# Tuning a minibinder against a NarL/FixJ family response regulator

A histidine, sitting beside an arginine in a loop, is the only aromatic residue at this binding site. It belongs to our target, a DNA-binding NarL/FixJ family response regulator from Hymenobacteraceae.

Target sequence, possibly a single domain of the protein: MQLSIAQIIGKQIAVLDVDGLKVYEKLQESYKPHEKIVLSFEGLRHVTSAFLNAALGRFLLSTPQPEEAKSAIELNGIDNRAILNKVNEIYKLALDPKAREIRENARNQELGIHE

Starting minibinder, 67 residues: SKKRKRFDAEDDDDEDIELDDFDLDFDEEYRINRRVYREFKRRGGKDEEEFVKYLRKSYREVVRRRQ

Modelled complex:
Amino acid sequence: MQLSIAQIIGKQIAVLDVDGLKVYEKLQESYKPHEKIVLSFEGLRHVTSAFLNAALGRFLLSTPQPEEAKSAIELNGIDNRAILNKVNEIYKLALDPKAREIRENARNQELGIHE
Amino acid sequence: SKKRKRFDAEDDDDEDIELDDFDLDFDEEYRINRRVYREFKRRGGKDEEEFVKYLRKSYREVVRRRQ
């Protein structure tokens, strides 16, 4: 399945965190553990850490197995090393054992009535 | 007027530097993005190219202050 960031947000500027949330929602709707998602950066002129964190960072932190979720997403059309570096930093933060532990503790508290 | 369009020529210089190429770490960029966005919305801003110009100016100011 292929998702176009520019089509999802309707523009070439991926700067605002509110636009990242649109991409996050599409990732949630499309994600299945056994399917690959190709997320395309084609056509974007500007990308910021705020956008990437709201889209990719949030998506990985919303899953019980962020390594599996990361592996299900293939990034395409990144032609700027700075954007790739930002993505890699977001992956590091989302997959950090401390960050995962904090997220799981908060989720367990929120869902404590289900256990 | 003086040799500078006091506000426009400075923006022209900054347009040669890609937004992604400023020497900022992830946390700095994130904080600046949030601050500039909040101010932009408070002023009723809707034009995202204008937001990018404000963001670039803020990045430049932070980098310049380190020097």

All structures and binding effects here are model predictions, so experiments might show something different. Each mutant is made from the best design so far, which I call the template.

## 1. Y59F

Binder Y59 lies in helix 3, with no assignable contacts because the starting design has no reliable placement on the target. Changing it to phenylalanine leaves the predicted grip as it was. Without the hydroxyl the placement is still uncertain, and the template stays.

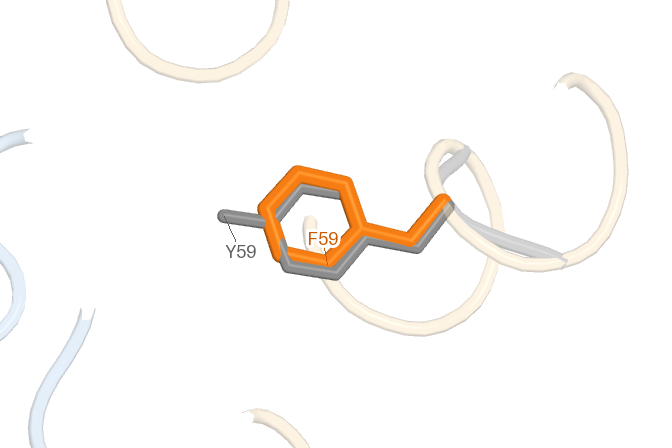
Y59F, with the old binder overlaid on the new pose, the old side chain gray and the new one orange; target residues, blue in close-ups, are too distant to appear here. Here and below, any dashes link polar atoms that lie close in one sampled model; the text goes by what most predictions agree on, which may be fewer bonds.

## 2. N33L

Binder N33, in helix 2, likewise has no defined partner yet. The complex bearing N33L is likely no different in strength from the template's. Leucine does settle against target V15 and T48, but this brings no clear advantage, so asparagine stays.

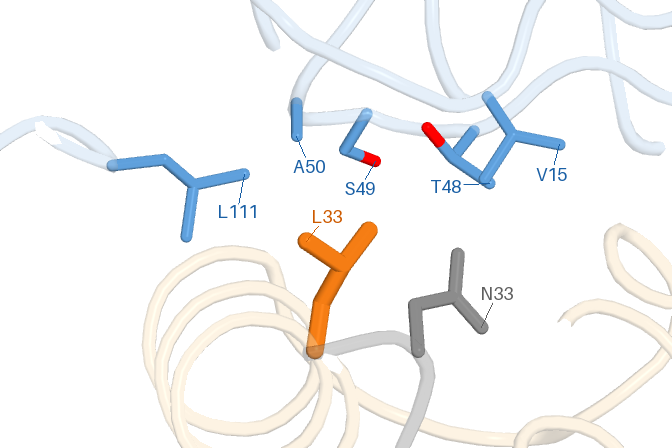
N33L with target V15, T48, S49, A50 and L111.

## 3. E49D

This change shortens an acidic side chain in binder helix 3 whose contacts are so far unresolved. Set against the template, E49D shows superior predicted binding.

The binder now has a defined pose, in which D49 forms a salt bridge with target R45. Since the charge is unchanged, the gain probably comes from geometry: a shorter, less flexible acid may meet the arginine more readily. E49D is carried forward.

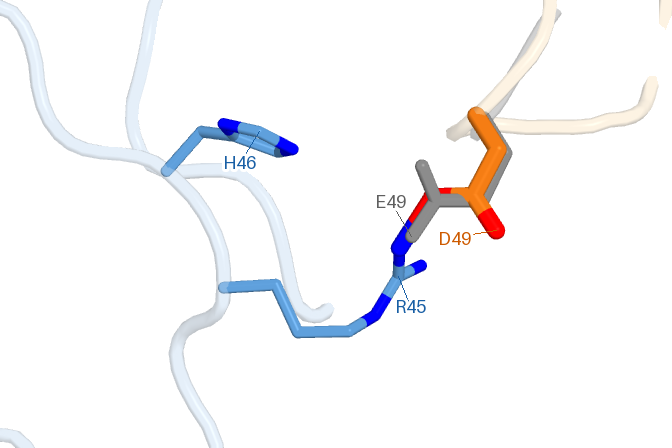
E49D near target R45 and H46, with the old binder overlaid on the new pose.

## 4. Y59K

In the new template, binder Y59 only grazes target T48. With Y59K, predicted binding holds steady. Lysine finds no lasting partner. Elsewhere, binder E18 and D20 gain salt bridges to target K86, while binder L19 leaves target H46 and binder E29 leaves target S49. These shifts may cancel out, and the change is not kept.

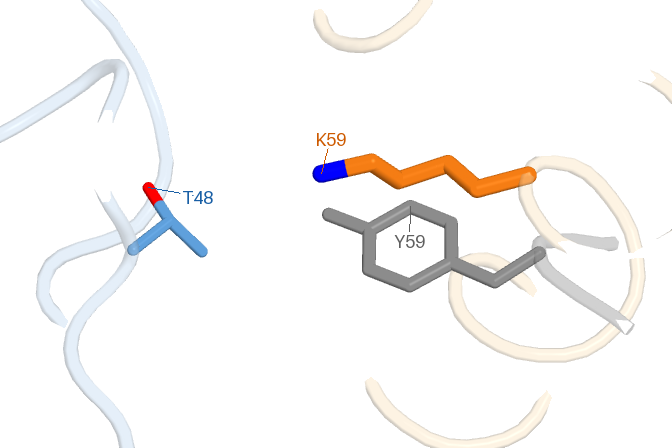
Y59K beside target T48.

## 5. E29D/F51L

Binder E29, in helix 2, rests on target S49 and hydrogen-bonds to the backbone of S49 and A50. Binder F51, in helix 3, covers target I13 and V15. In silico, the affinity of E29D/F51L declines relative to the template.

The mutant no longer docks in a dependable way and is dropped. Shorter side chains could compromise either the polar or the hydrophobic patch, but the pair does not tell us which change is responsible.

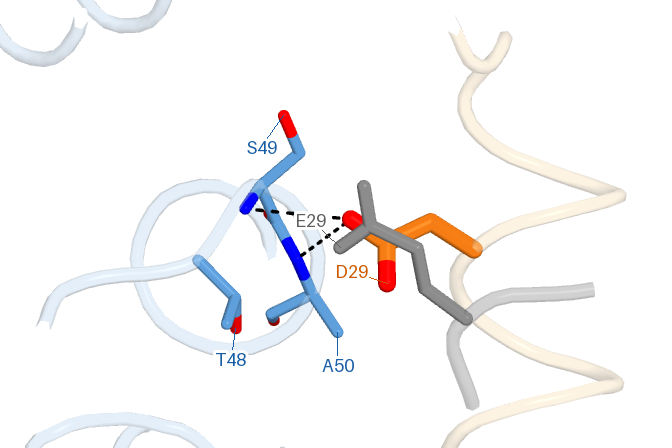
The E29D change with target T48, S49 and A50.

## 6. L19A

Let's talk about L19A, which trims a binder loop leucine lying against target H46. It hurts predicted binding, and the pose becomes uncertain. Leucine's bulk may help seat this very acidic loop in a way that a methyl group cannot. L19 stays.

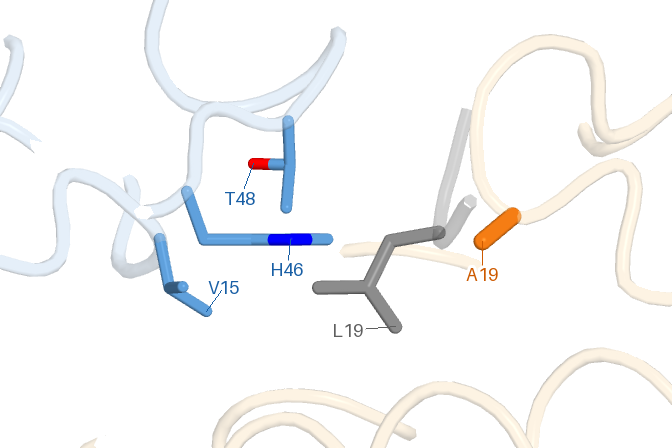
L19A with target V15, H46 and T48.

## 7. Y30A

Binder Y30, in helix 2, leans on target D17. Cutting it back to alanine tightens the predicted grip.

A30 still touches D17. Binder E29 now packs against target A50 and gives up its hydrogen bond to the S49 backbone, while binder L19 and E48 lose contact with target H46 and K11, respectively. The contacts alone do not explain the gain, though the helix may sit more comfortably without the large ring. This mutant becomes the template.

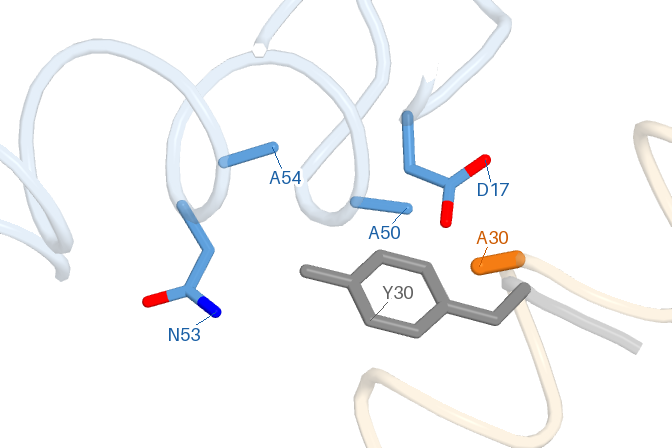
Y30A with target D17, A50, N53 and A54.

## 8. R4K

Binder R4, in a loop near the N terminus, has no persistent contact with the target. The R4K complex is likely just as tight as the template's. Lysine keeps the charge and is equally uninvolved, which probably explains the tie. R4 is retained.

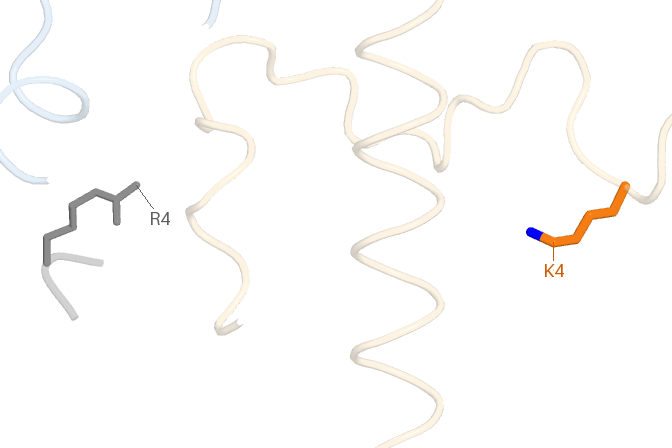
R4K, with the old binder overlaid on the new pose and no target residue near enough to draw.

## 9. F26V/E29D

In helix 2, binder F26 spans target S49, N53, I90 and L93, while binder E29 touches target A50. Compared with the template, F26V/E29D has inferior computed binding.

Valine reaches only N53 and L93, and D29 hydrogen-bonds to the backbone of target S49 and A50. The binder shifts, breaking the salt bridge from its E48 to target R45 and separating its A30 from target D17. New hydrogen bonds apparently cannot repay those losses, although neither change can be blamed alone. Both are discarded.

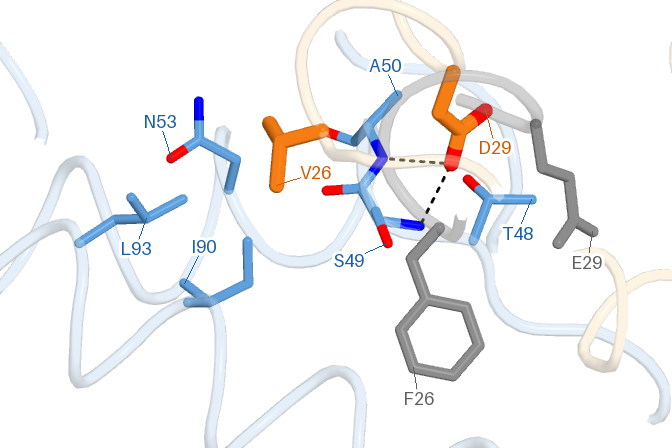
F26V/E29D with target T48, S49, A50, N53, I90 and L93, the old binder overlaid on the new pose.

## 10. N33D

Binder N33 now sits against target V15 and hydrogen-bonds to its backbone. With N33D, modelled binding weakens.

Aspartate keeps the packing but loses the hydrogen bond, and binder E48 stops packing against target Q12. An amide can donate a hydrogen bond to a backbone carbonyl, whereas a carboxylate cannot. Leucine cannot either and was neutral earlier, albeit in a poorly placed design, so the added charge may also contribute. N33 stays.

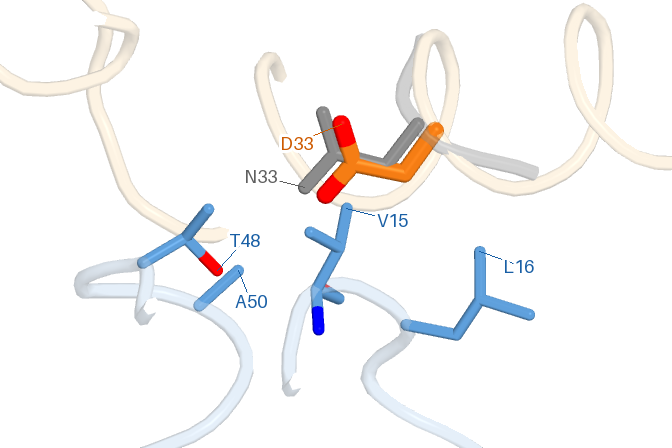
N33D with target V15, L16, T48 and A50.

## 11. E48R

Binder E48, in helix 3, forms a salt bridge with target R45, touches target Q12 and I13, and hydrogen-bonds to the Q12 backbone. In silico, the affinity of E48R is on par with the template's.

Arginine lies against I13 and R45, bringing like charges together, and binder D49 loses its own bridge to R45. Compensation may come from new hydrogen bonds between binder E29 and N33 and target S49 and T48, respectively, and from binder F40 meeting target I13. The template keeps E48.

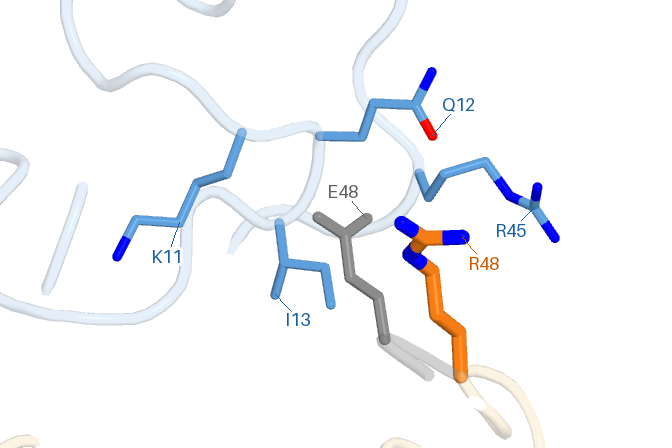
E48R with target K11, Q12, I13 and R45.

## 12. Y37F

Consider Y37F, which removes the hydroxyl from a binder helix 2 ring resting on target L16. It doesn't change predicted binding. Phenylalanine makes the same contact, suggesting that the hydroxyl is dispensable. The template is unchanged.

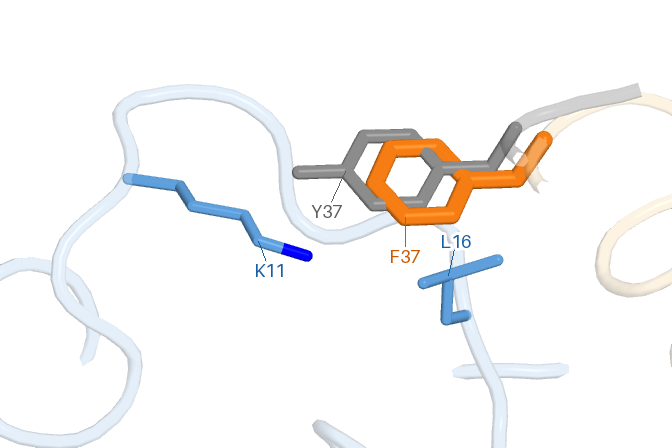
Y37F with target K11 and L16.

## 13. E29F

Binder E29 packs against target A50. Replacing it with phenylalanine keeps the modelled grip where it was. The ring only brushes A50, and the binder moves so that its F26 meets target R103. That rearrangement may offset the weaker local contact. E29F is not adopted.

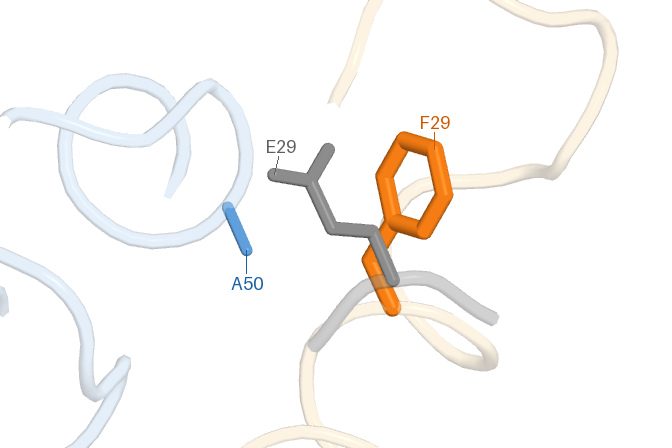
E29F near target A50, with the old binder overlaid on the new pose.

## 14. F26I/V52I

Binder F26 covers target S49, N53, I90 and L93, and binder V52, in helix 3, touches target H46. The complex bearing F26I/V52I is predicted to be tighter than the template's.

I26 keeps only S49 and N53, while I52 holds H46 and also reaches target I13. The extra carbon at 52 may fill a hydrophobic gap, or isoleucine may simply fit better at 26. Their contributions cannot be separated, and both changes go forward.

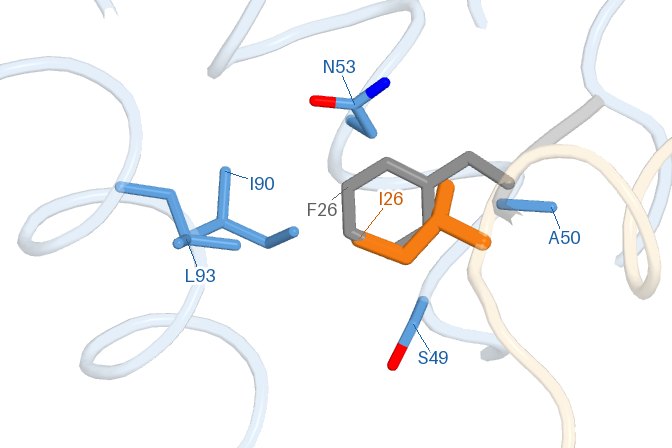
The F26I change with target S49, A50, N53, I90 and L93.

## 15. D21E

Binder D21 is a loop residue with no stable partner on the target. Set against the template, D21E is indistinguishable in predicted binding. The longer acid finds no partner either, so its reach seems to add nothing. D21 stays.

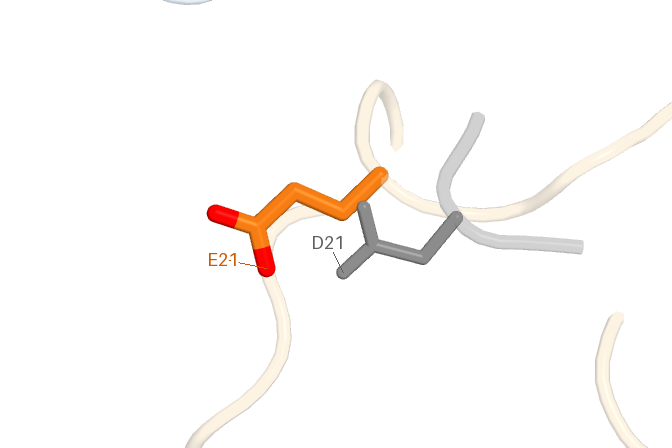
D21E, with no target residue close enough to show.

## 16. I26A/E29N

Binder I26 contacts target S49 and N53, while binder E29 now both touches target A50 and hydrogen-bonds to its backbone. With I26A/E29N, predicted binding weakens.

Alanine retains only N53, and asparagine hardly reaches A50. Binder L19 and D20 gain contacts around target T48 and S49, evidently without making up the difference. One or both new side chains are probably too short, and the pair is dropped.

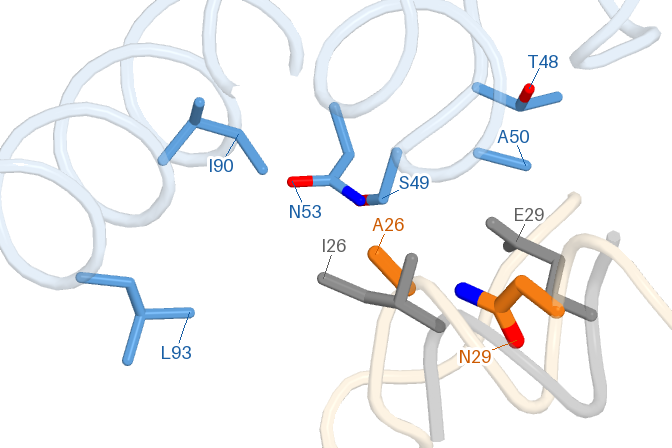
I26A/E29N with target T48, S49, A50, N53, I90 and L93.

## 17. E18D/E29Q

Binder E18, in the acidic loop, has no regular target contact, and binder E29 holds target A50 as just described. In silico, the affinity of E18D/E29Q improves over the template.

D18 forms a salt bridge with target K86. Q29 keeps the contact and backbone hydrogen bond with A50 and adds packing against target T48. Binder L19 and D20 also settle onto T48, and D20 hydrogen-bonds to the backbone of target S49.

Those L19 and D20 contacts also appeared in the previous mutant, so they are unlikely to be the whole explanation. The new salt bridge, a neutral amide with glutamate's reach, or both may make the difference. Both changes are kept.

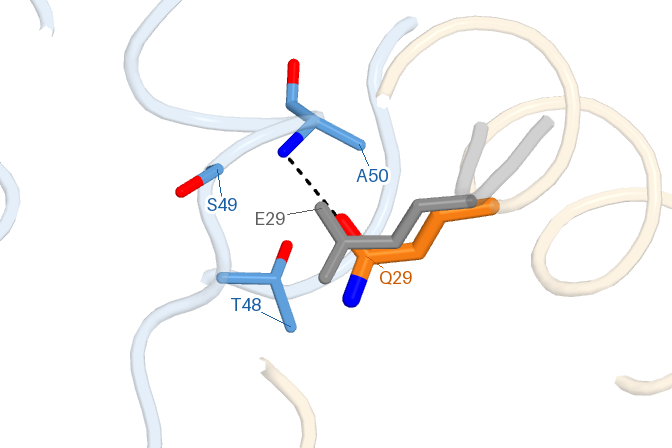
The E29Q change with target T48, S49 and A50.

## What this target wants from a binder

The best design overall is E18D/F26I/E29Q/Y30A/E49D/V52I. It is predicted to bind far better than the start, with a confidently modelled interface.

Final sequence: SKKRKRFDAEDDDDEDIDLDDFDLDIDEQARINRRVYREFKRRGGKDEDEFIKYLRKSYREVVRRRQ

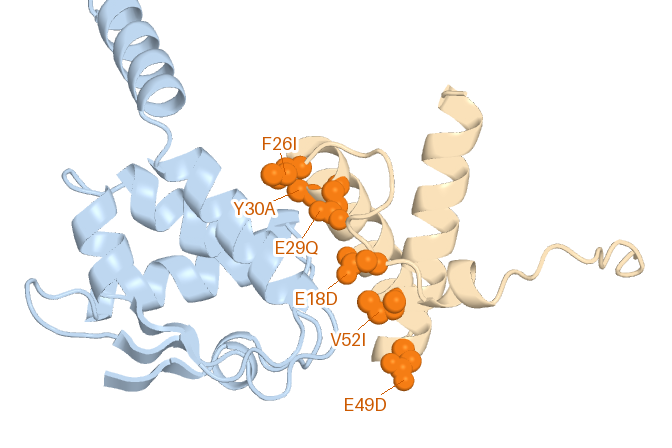
The final complex, with the target pale blue, the binder pale orange and the side chains that differ from the start as orange spheres.

The predictions favor acids facing the target's basic residues: binder D18 and D20 at target K86, and binder D49 and E48 at target R45. Aspartate at 49 has the most direct support, whereas position 48 tolerates a charge reversal.

They also favor nonpolar packing, with binder F51 and I52 over target I13, V15 and H46, binder L19 on target T48, and binder I26 against target S49 and N53. Alanine is preferred to tyrosine at binder position 30, facing target D17, which also pairs with binder R34. Either tyrosine or phenylalanine serves at binder position 37, against target L16.

At the backbone of target V15 and A50, the favored design places neutral amides, binder N33 and Q29, though the support for Q29, like that for D18, I26 and I52, comes from paired changes.

On the binder, the predictions argue against aspartate at 33, alanine at 19, and shortening residue 29 together with 26 or 51. Conservative changes at binder positions 4 and 21, which make no lasting contact, offer no expected gain.